# An antibody at the aspartate loop of a TFIIB cyclin-like domain

An aspartate projected from a loop of the target, a TFIIB cyclin-like domain-containing protein from flowering plants, into the meeting point of an antibody's heavy and light chains. All structures and binding effects here were computed, and none has been tested experimentally.

Target: MFVWNKSITPCRRSTISVAAAVIYIISQLSDERKLLKDISLATGVAEGTIRNSYKYLYPYVSRLIPSWYAKEEDLKNLSSP

Starting antibody Fv: VH: QVQLVQSGAEVKKPGSSVKVSCKASGGTLSNSYISWVRQAPGQGLEWMGWIDTEMRFANYAQKFQGRVIITADESSNTAYMELNSLKSEDTAVYYCAKLGYIYSEYTGSSRRIGLDIWGQGTMVTVSS VL: DIVLTQTPLSLPVSLGDQASISCRSSQSLVNSGGITFLHWYLQKPGQSPKLLIYKVSNRASGVPDRFSGSGSGTDFTLKISRVEAEDLGVYFCSQDDPRYPVTFGAGTKLELK

This is the structural model for those sequences.
Amino acid sequence: MFVWNKSITPCRRSTISVAAAVIYIISQLSDERKLLKDISLATGVAEGTIRNSYKYLYPYVSRLIPSWYAKEEDLKNLSSP
Amino acid sequence: QVQLVQSGAEVKKPGSSVKVSCKASGGTLSNSYISWVRQAPGQGLEWMGWIDTEMRFANYAQKFQGRVIITADESSNTAYMELNSLKSEDTAVYYCAKLGYIYSEYTGSSRRIGLDIWGQGTMVTVSS
Amino acid sequence: DIVLTQTPLSLPVSLGDQASISCRSSQSLVNSGGITFLHWYLQKPGQSPKLLIYKVSNRASGVPDRFSGSGSGTDFTLKISRVEAEDLGVYFCSQDDPRYPVTFGAGTKLELK
């Protein structure tokens, strides 16, 4: 589980848009296909917003993903902005 | 059935660049990973990198970082691999390959399986 | 990077023989989800590689049941129960675990004696 504090005003980014991006990050480590459109439909977050949130979060992915789930070295080979 | 058709053979001089295309027919390149893999004459397979066509980002093998650019154009349904600063050891057949998925009715989801669709290959010869 | 070591590099056979090809990874390929992204490809002369076995033991579409894959951790095996002429070519193991850059073994050439 990830904890982060975010100002609503500066980024206009909701907790749900960050969660959608994290779902995509995590899905890359499994064999199950998660389409960007399906995540968008389930969360109500536009695909472009998910891509932007992913881009913003990618440098911090090791702090967002619990170490028991994936090690930092395992995350370096994911889709890289 | 998706098919990948690559551009024709090229002869290049050392120091130049080559850009190989990979066009999908019978399906879309979108919503997939497209890898580029090369094979020098008489040698094995060498992964160069891939593009995640959903996120529109490319990742490269460290050996090629800085020399290779992998892109995709959704409007033409075509992926590209550009290799710069060519050397004689870059002489090889270059393949594009699509990451495959199999739908399981039992789980109700698609599961990745490896590179299941390969282009026919593009011979690039680098000689002076 | 994960190194995949195939043995043998050349495997001369007669038609009808059993054949066995080994692939050893430099570290365990088991991930936290219990999935092993270890695949086998066949490249026939003059052709592109074709997916043969995926995730250790699953045959790709249209692959005859004389092909079987097995193994775990670092040691993997491809077996052909009765070699046919159409089976000749170079076999590559490959891993595409999302944790690592994609790598291939050096290949095993299955050829007639």

Numbering is sequential along each chain, and residues without a heavy-chain or light-chain label belong to the target. The aspartate, Asp31, met CDR-H3, CDR-L1 and CDR-L2, while CDR-H2 covered the helical residues Tyr24, Leu36, Arg51 and Tyr54. This antibody was the first working design, the reference that each mutant had to beat.

## Mutant 1

Heavy-chain glutamate 54 and methionine 55 both went to glutamine, and light-chain lysine 55 to asparagine. The glutamate had hydrogen-bonded to Leu36's backbone, the methionine had nestled among Tyr24, Leu36, Arg51 and Tyr54, and the lysine had formed a salt bridge with Asp31.

Predicted affinity fell sharply, and no reliable pose emerged. Losing both hydrophobic packing and a charge pair may have been responsible.

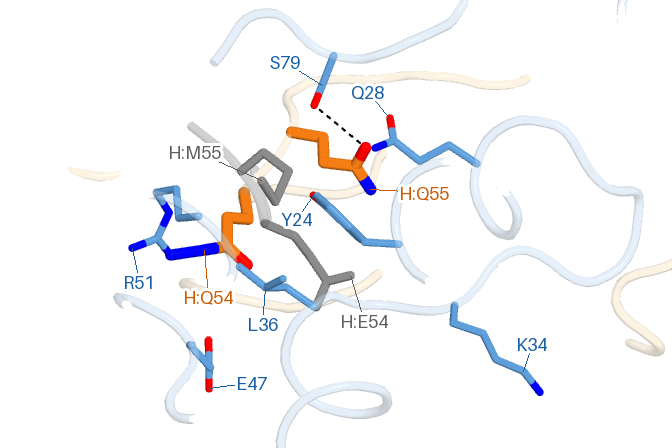
Heavy-chain methionine 55 and glutamate 54 to glutamine, with old side chains gray, new ones orange and target residues, including Tyr24, Leu36 and Arg51, blue. The close-ups each come from a single predicted structure, whose polar contacts are dashed; the text follows the consensus of the predictions, so the two can differ.

## Mutant 2

Heavy-chain aspartate 52 went to asparagine, tyrosine 101 to arginine and serine 109 to arginine. The aspartate had hydrogen-bonded to Tyr24 and Ser79, while the tyrosine had touched Arg33 and the serine Glu32.

The mutant ranked worse. Heavy-chain Arg109 gained a salt bridge with Glu32, but the Ser79 bond disappeared. Heavy-chain Arg101 bonded to Arg33's backbone, perhaps bringing like charges too close.

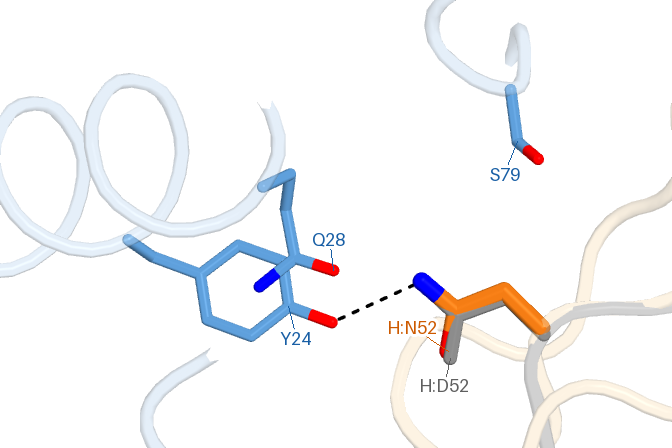
Heavy-chain aspartate 52 to asparagine beside target Tyr24, Gln28 and Ser79.

## Mutant 3

The mutations were heavy-chain phenylalanine 57 to serine and arginine 112 to lysine, plus light-chain phenylalanine 37 to isoleucine. The heavy-chain ring had rested against Tyr54, Lys55 and the target's C-terminal tail; the others had contacted Asp31.

Computed binding went down. The serine reached only Ser80, the lysine bonded to Ser30's backbone, and the isoleucine merely grazed Asp31. Lost aromatic packing probably contributed.

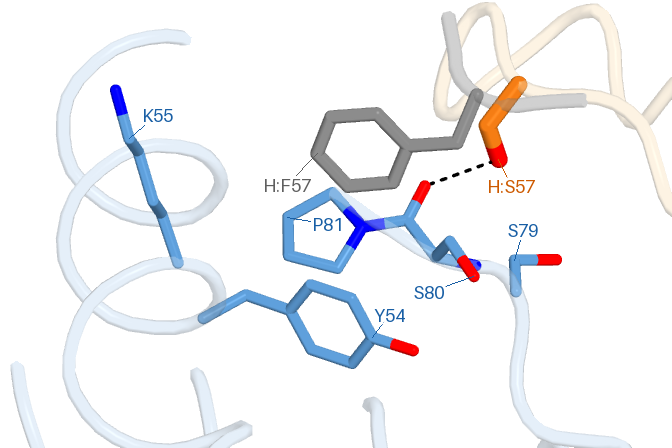
Heavy-chain phenylalanine 57 to serine near target Tyr54, Lys55 and Ser80.

## Mutant 4

Heavy-chain phenylalanine 57 went to serine, arginine 111 to phenylalanine and arginine 112 to asparagine. The original ring had lain against Tyr54, and both arginines had engaged Asp31, the first through a salt bridge.

Predicted affinity was far lower, and the antibody could not be placed confidently. Stripping positive charge from beside Asp31 and Glu32 plausibly compounded the lost packing.

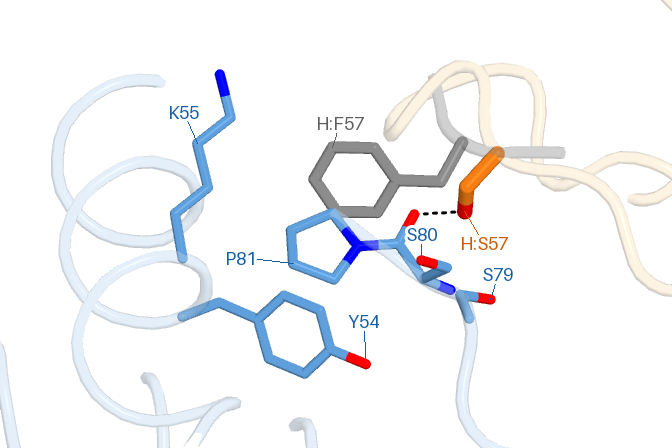
Heavy-chain phenylalanine 57 to serine with target Tyr54, Ser79 and Pro81.

## Mutant 5

Heavy-chain arginine 112 to leucine accompanied light-chain phenylalanine 37 to leucine and tyrosine 100 to phenylalanine. The first two positions had pressed against Asp31, while the tyrosine had brushed Asn77.

This combination ranked far worse and yielded no dependable pose. Leucines may have made poor neighbors for Asp31's carboxylate.

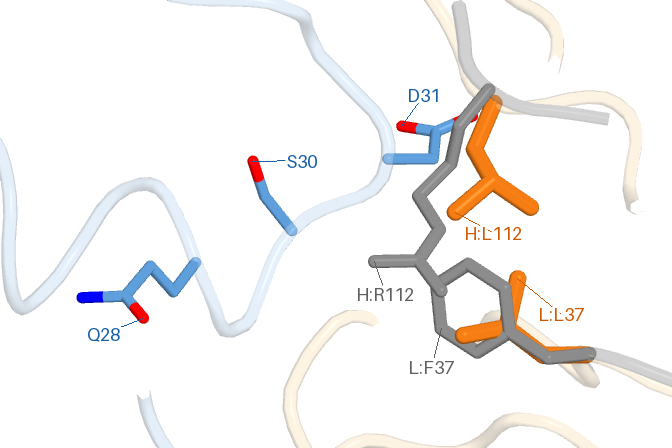
Heavy-chain arginine 112 and light-chain phenylalanine 37 to leucine, overlaid on the earlier pose near target Asp31.

## Mutant 6

Heavy-chain arginine 112 went to methionine, with light-chain phenylalanine 37 to leucine and proline 98 to alanine. The arginine and phenylalanine had touched Asp31, and the proline Gln28 and Leu29.

Predicted affinity fell. In a shifted pose, the methionine and alanine met Glu32 and Arg33, and heavy-chain Asn31 lost its Arg33 bond. The original residues may have kept the target loop aligned.

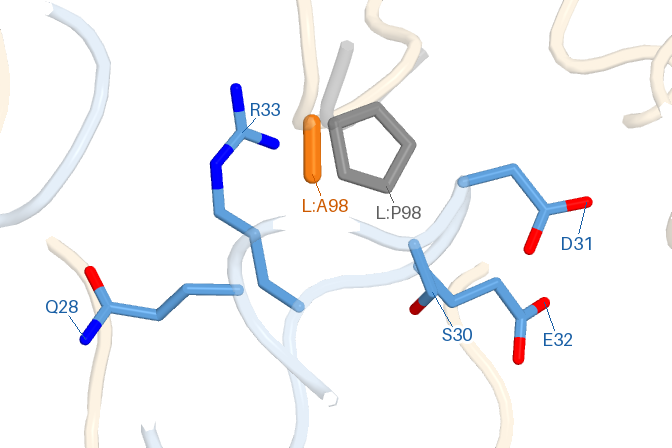
Light-chain proline 98 to alanine near target Asp31, Glu32 and Arg33, with the old antibody overlaid on the new pose.

## Mutant 7

Heavy-chain aspartate 52 changed to proline, asparagine 59 to tyrosine and serine 109 to valine. The aspartate had bonded to Tyr24 and Ser79, and the asparagine to the backbone of the target's tail; the serine had touched Glu32.

Computed binding went down. The antibody shifted, with the tyrosine against Tyr54 and Tyr58 and the proline only skimming Tyr24. The new packing apparently did not repay the lost hydrogen bonds.

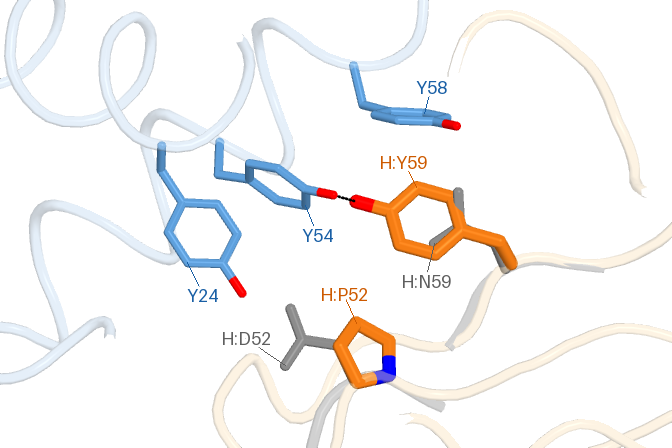
Heavy-chain asparagine 59 to tyrosine and aspartate 52 to proline near target Tyr24, Tyr54 and Tyr58, superposed in the new pose.

## Mutant 8

Heavy-chain serine 110 went to aspartate, and light-chain isoleucine 35 and proline 98 both to leucine. The serine had paired backbones with Arg33, the isoleucine had touched Asp31, and the proline Gln28 and Leu29.

Predicted affinity fell steeply. No trustworthy pose was available to explain why, though the acidic Asp31 and Glu32 might have repelled the added aspartate.

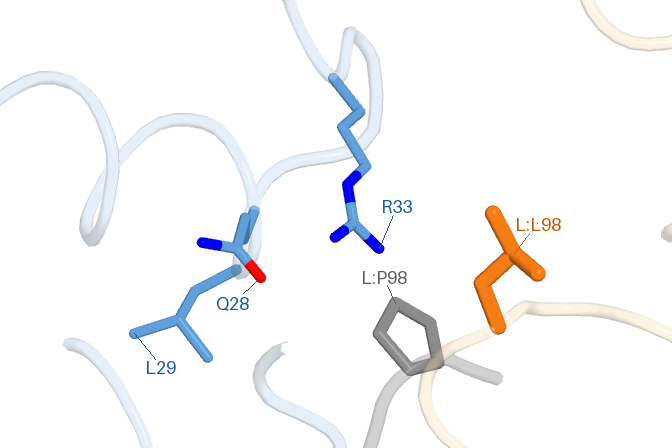
Light-chain proline 98 to leucine beside target Gln28, Leu29 and Arg33.

## Mutant 9

Heavy-chain asparagine 31 went to threonine and arginine 56 to asparagine, with light-chain phenylalanine 37 to tyrosine. The original asparagine had contacted Arg33 and Leu35, the arginine had sat near Arg51, and the phenylalanine against Asp31.

Predicted affinity rose, and this became the working design. The threonine added a hydrogen bond to Arg33 and the tyrosine one to Asp31, while heavy-chain Asn56 made no lasting contact. Both the new hydroxyls and relief of repulsion from Arg51 could have helped, but their shares were not separated.

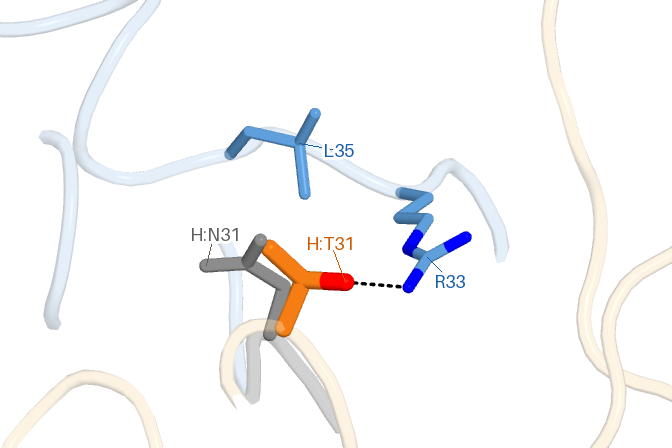
Heavy-chain asparagine 31 to threonine beside target Arg33 and Leu35.

## Mutant 10

Heavy-chain phenylalanine 57 changed to histidine, serine 109 to alanine and serine 110 to leucine. The ring had spanned Tyr54, Lys55 and the tail, while the serines had touched Glu32 and Arg33, respectively.

The mutant ranked worse than the new working design. The leucine reached Leu35, but the histidine retained only Ser80, suggesting that a smaller, more polar ring covered this patch poorly.

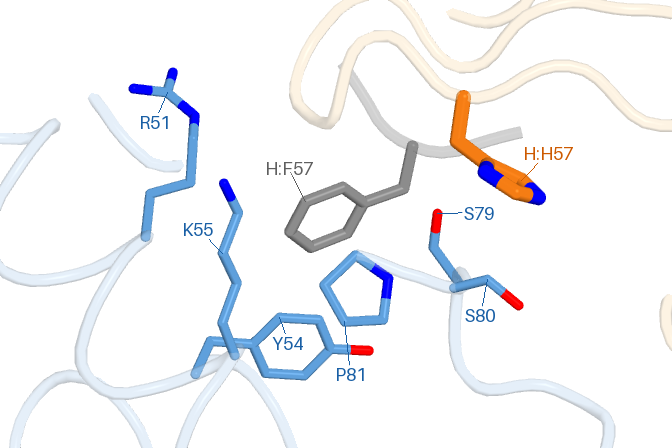
Heavy-chain phenylalanine 57 to histidine near target Tyr54, Lys55 and Ser80.

## Mutant 11

Light-chain tyrosine 37 went to proline, tyrosine 100 to arginine and proline 101 to serine. The first tyrosine had hydrogen-bonded to Asp31 and the second, through its backbone, to Asn77, which the original proline had grazed.

Predicted affinity was lower. Light-chain Pro37 held no steady contact, and the other replacements scarcely reached Asn77. The missing hydrogen bonds were a likely cause.

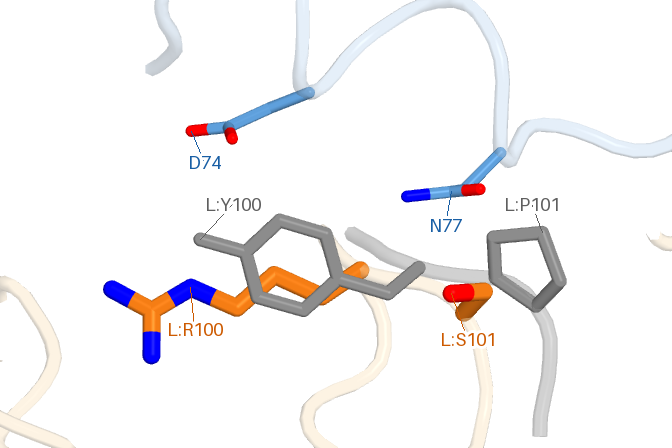
Light-chain tyrosine 100 to arginine and proline 101 to serine near target Asp74 and Asn77.

## Mutant 12

Heavy-chain tyrosine 33 to methionine and arginine 111 to glutamate came with light-chain tyrosine 37 to tryptophan. The first had lightly touched Tyr24, Gln28 and Ser79; the others had held Asp31.

Computed binding went down sharply. The antibody adopted a different pose, with the methionine on Lys37 and neither glutamate nor tryptophan steadily engaged. Reversing a charge beside Asp31 probably contributed.

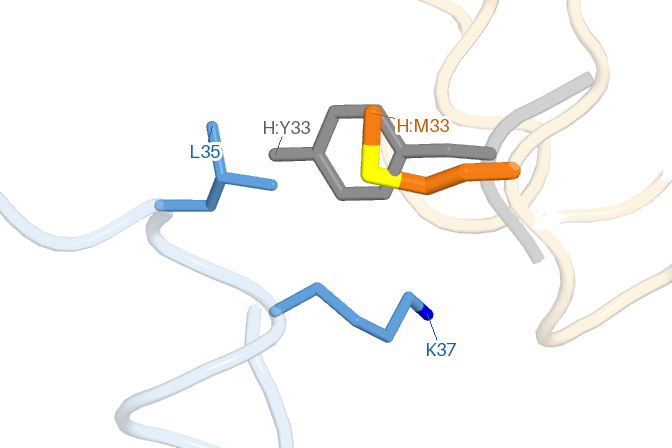
Heavy-chain tyrosine 33 to methionine near target Leu35 and Lys37, superposed in the new pose.

## Mutant 13

Heavy-chain arginine 112 went to alanine, with light-chain serine 32 to leucine and tyrosine 100 to valine. The arginine had paired backbones with Asp31 and leaned against it, the serine had brushed Tyr69, and the tyrosine's backbone had bonded to Asn77.

The result ranked far worse, with no convincing pose. Alanine could still offer a backbone bond, so the arginine's side chain may have mattered, although it was never mutated alone.

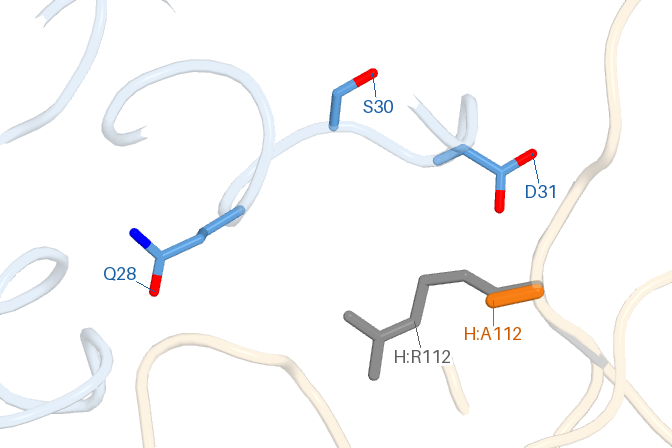
Heavy-chain arginine 112 to alanine, overlaid on the earlier pose near target Ser30 and Asp31.

## Mutant 14

Heavy-chain aspartate 52 went to asparagine, serine 110 to leucine and arginine 111 to lysine. The aspartate had bonded to Tyr24 and Ser79, the serine's backbone to Arg33, and the arginine had formed a salt bridge with Asp31.

Computed binding went up, and these mutations joined the working design. In a shifted pose, the asparagine kept the Tyr24 bond, the leucine lay across Arg33 and Leu35, and the lysine bonded to Asp31's backbone. Added hydrophobic contact may have helped, but the first two mutations had also appeared in lower-ranking mutants, so their context probably mattered.

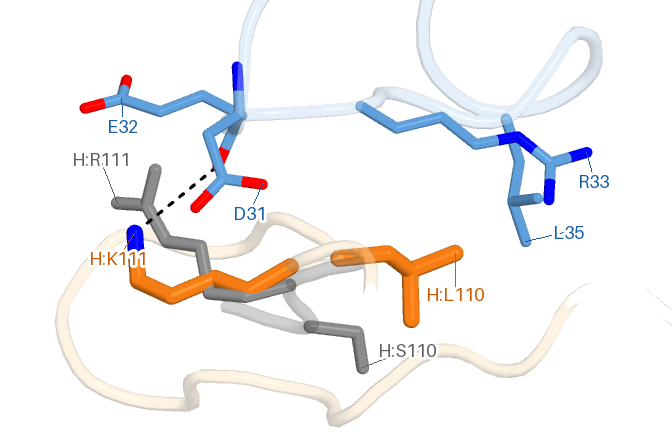
Heavy-chain serine 110 to leucine and arginine 111 to lysine near target Asp31, Arg33 and Leu35, superposed in the new pose.

## Mutant 15

Heavy-chain tyrosine 33 changed to threonine and glycine 108 to lysine, with light-chain arginine 99 to leucine. The tyrosine had bonded to Gln28 and rested on Arg33, the glycine's backbone had bonded to Lys34, and the arginine had grazed Ile65.

Predicted affinity fell. The lysine preserved the backbone bond and the leucine found Leu29, but the threonine made no steady contact. Losing the tyrosine's reach may have outweighed the gains.

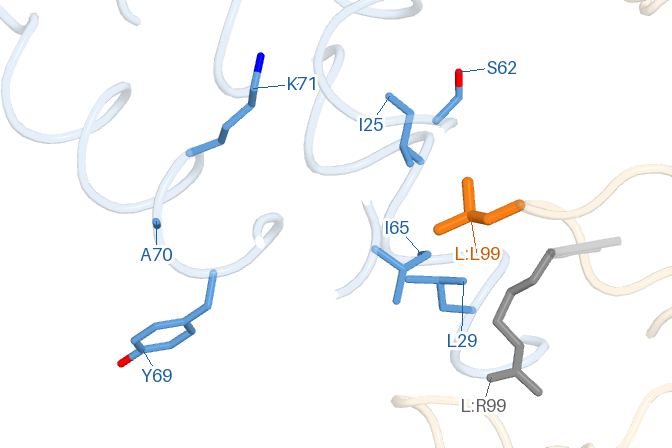
Light-chain arginine 99 to leucine near target Leu29, Ile65 and Tyr69.

## What this target wanted from a binder

Mutant 14 was the best design and ranked far better than the start. It carried heavy-chain Thr31, Asn52, Asn56, Leu110 and Lys111, plus light-chain Tyr37.

Final antibody: VH: QVQLVQSGAEVKKPGSSVKVSCKASGGTLSTSYISWVRQAPGQGLEWMGWINTEMNFANYAQKFQGRVIITADESSNTAYMELNSLKSEDTAVYYCAKLGYIYSEYTGSLKRIGLDIWGQGTMVTVSS VL: DIVLTQTPLSLPVSLGDQASISCRSSQSLVNSGGITYLHWYLQKPGQSPKLLIYKVSNRASGVPDRFSGSGSGTDFTLKISRVEAEDLGVYFCSQDDPRYPVTFGAGTKLELK

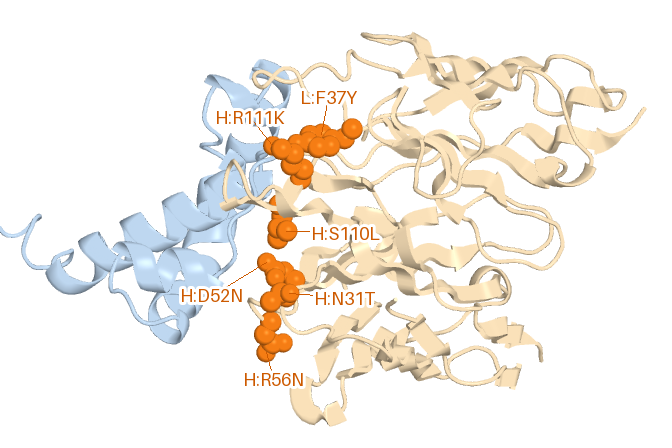
The final complex, with the target pale blue, the antibody pale orange and mutated side chains as orange spheres.

The predictions favored surrounding Asp31 with positive charges and hydrogen-bond donors: heavy-chain Lys111 and Arg112, and light-chain Tyr37 and Lys55. Along Arg33 and Leu35, they favored backbone bonding combined with packing, supplied by heavy-chain Thr31 and Leu110. On the helices, the preferred design used hydrophobic heavy-chain Met55 and Phe57, supported by hydrogen bonds from heavy-chain Tyr33, Asn52, Glu54 and Asn59.

Because mutations came in groups, these preferences remained inferences. The predictions argued against acidic residues near Asp31, a positive charge facing Arg51, replacing heavy-chain Arg112, and exchanging heavy-chain Tyr33 or Phe57 for smaller side chains.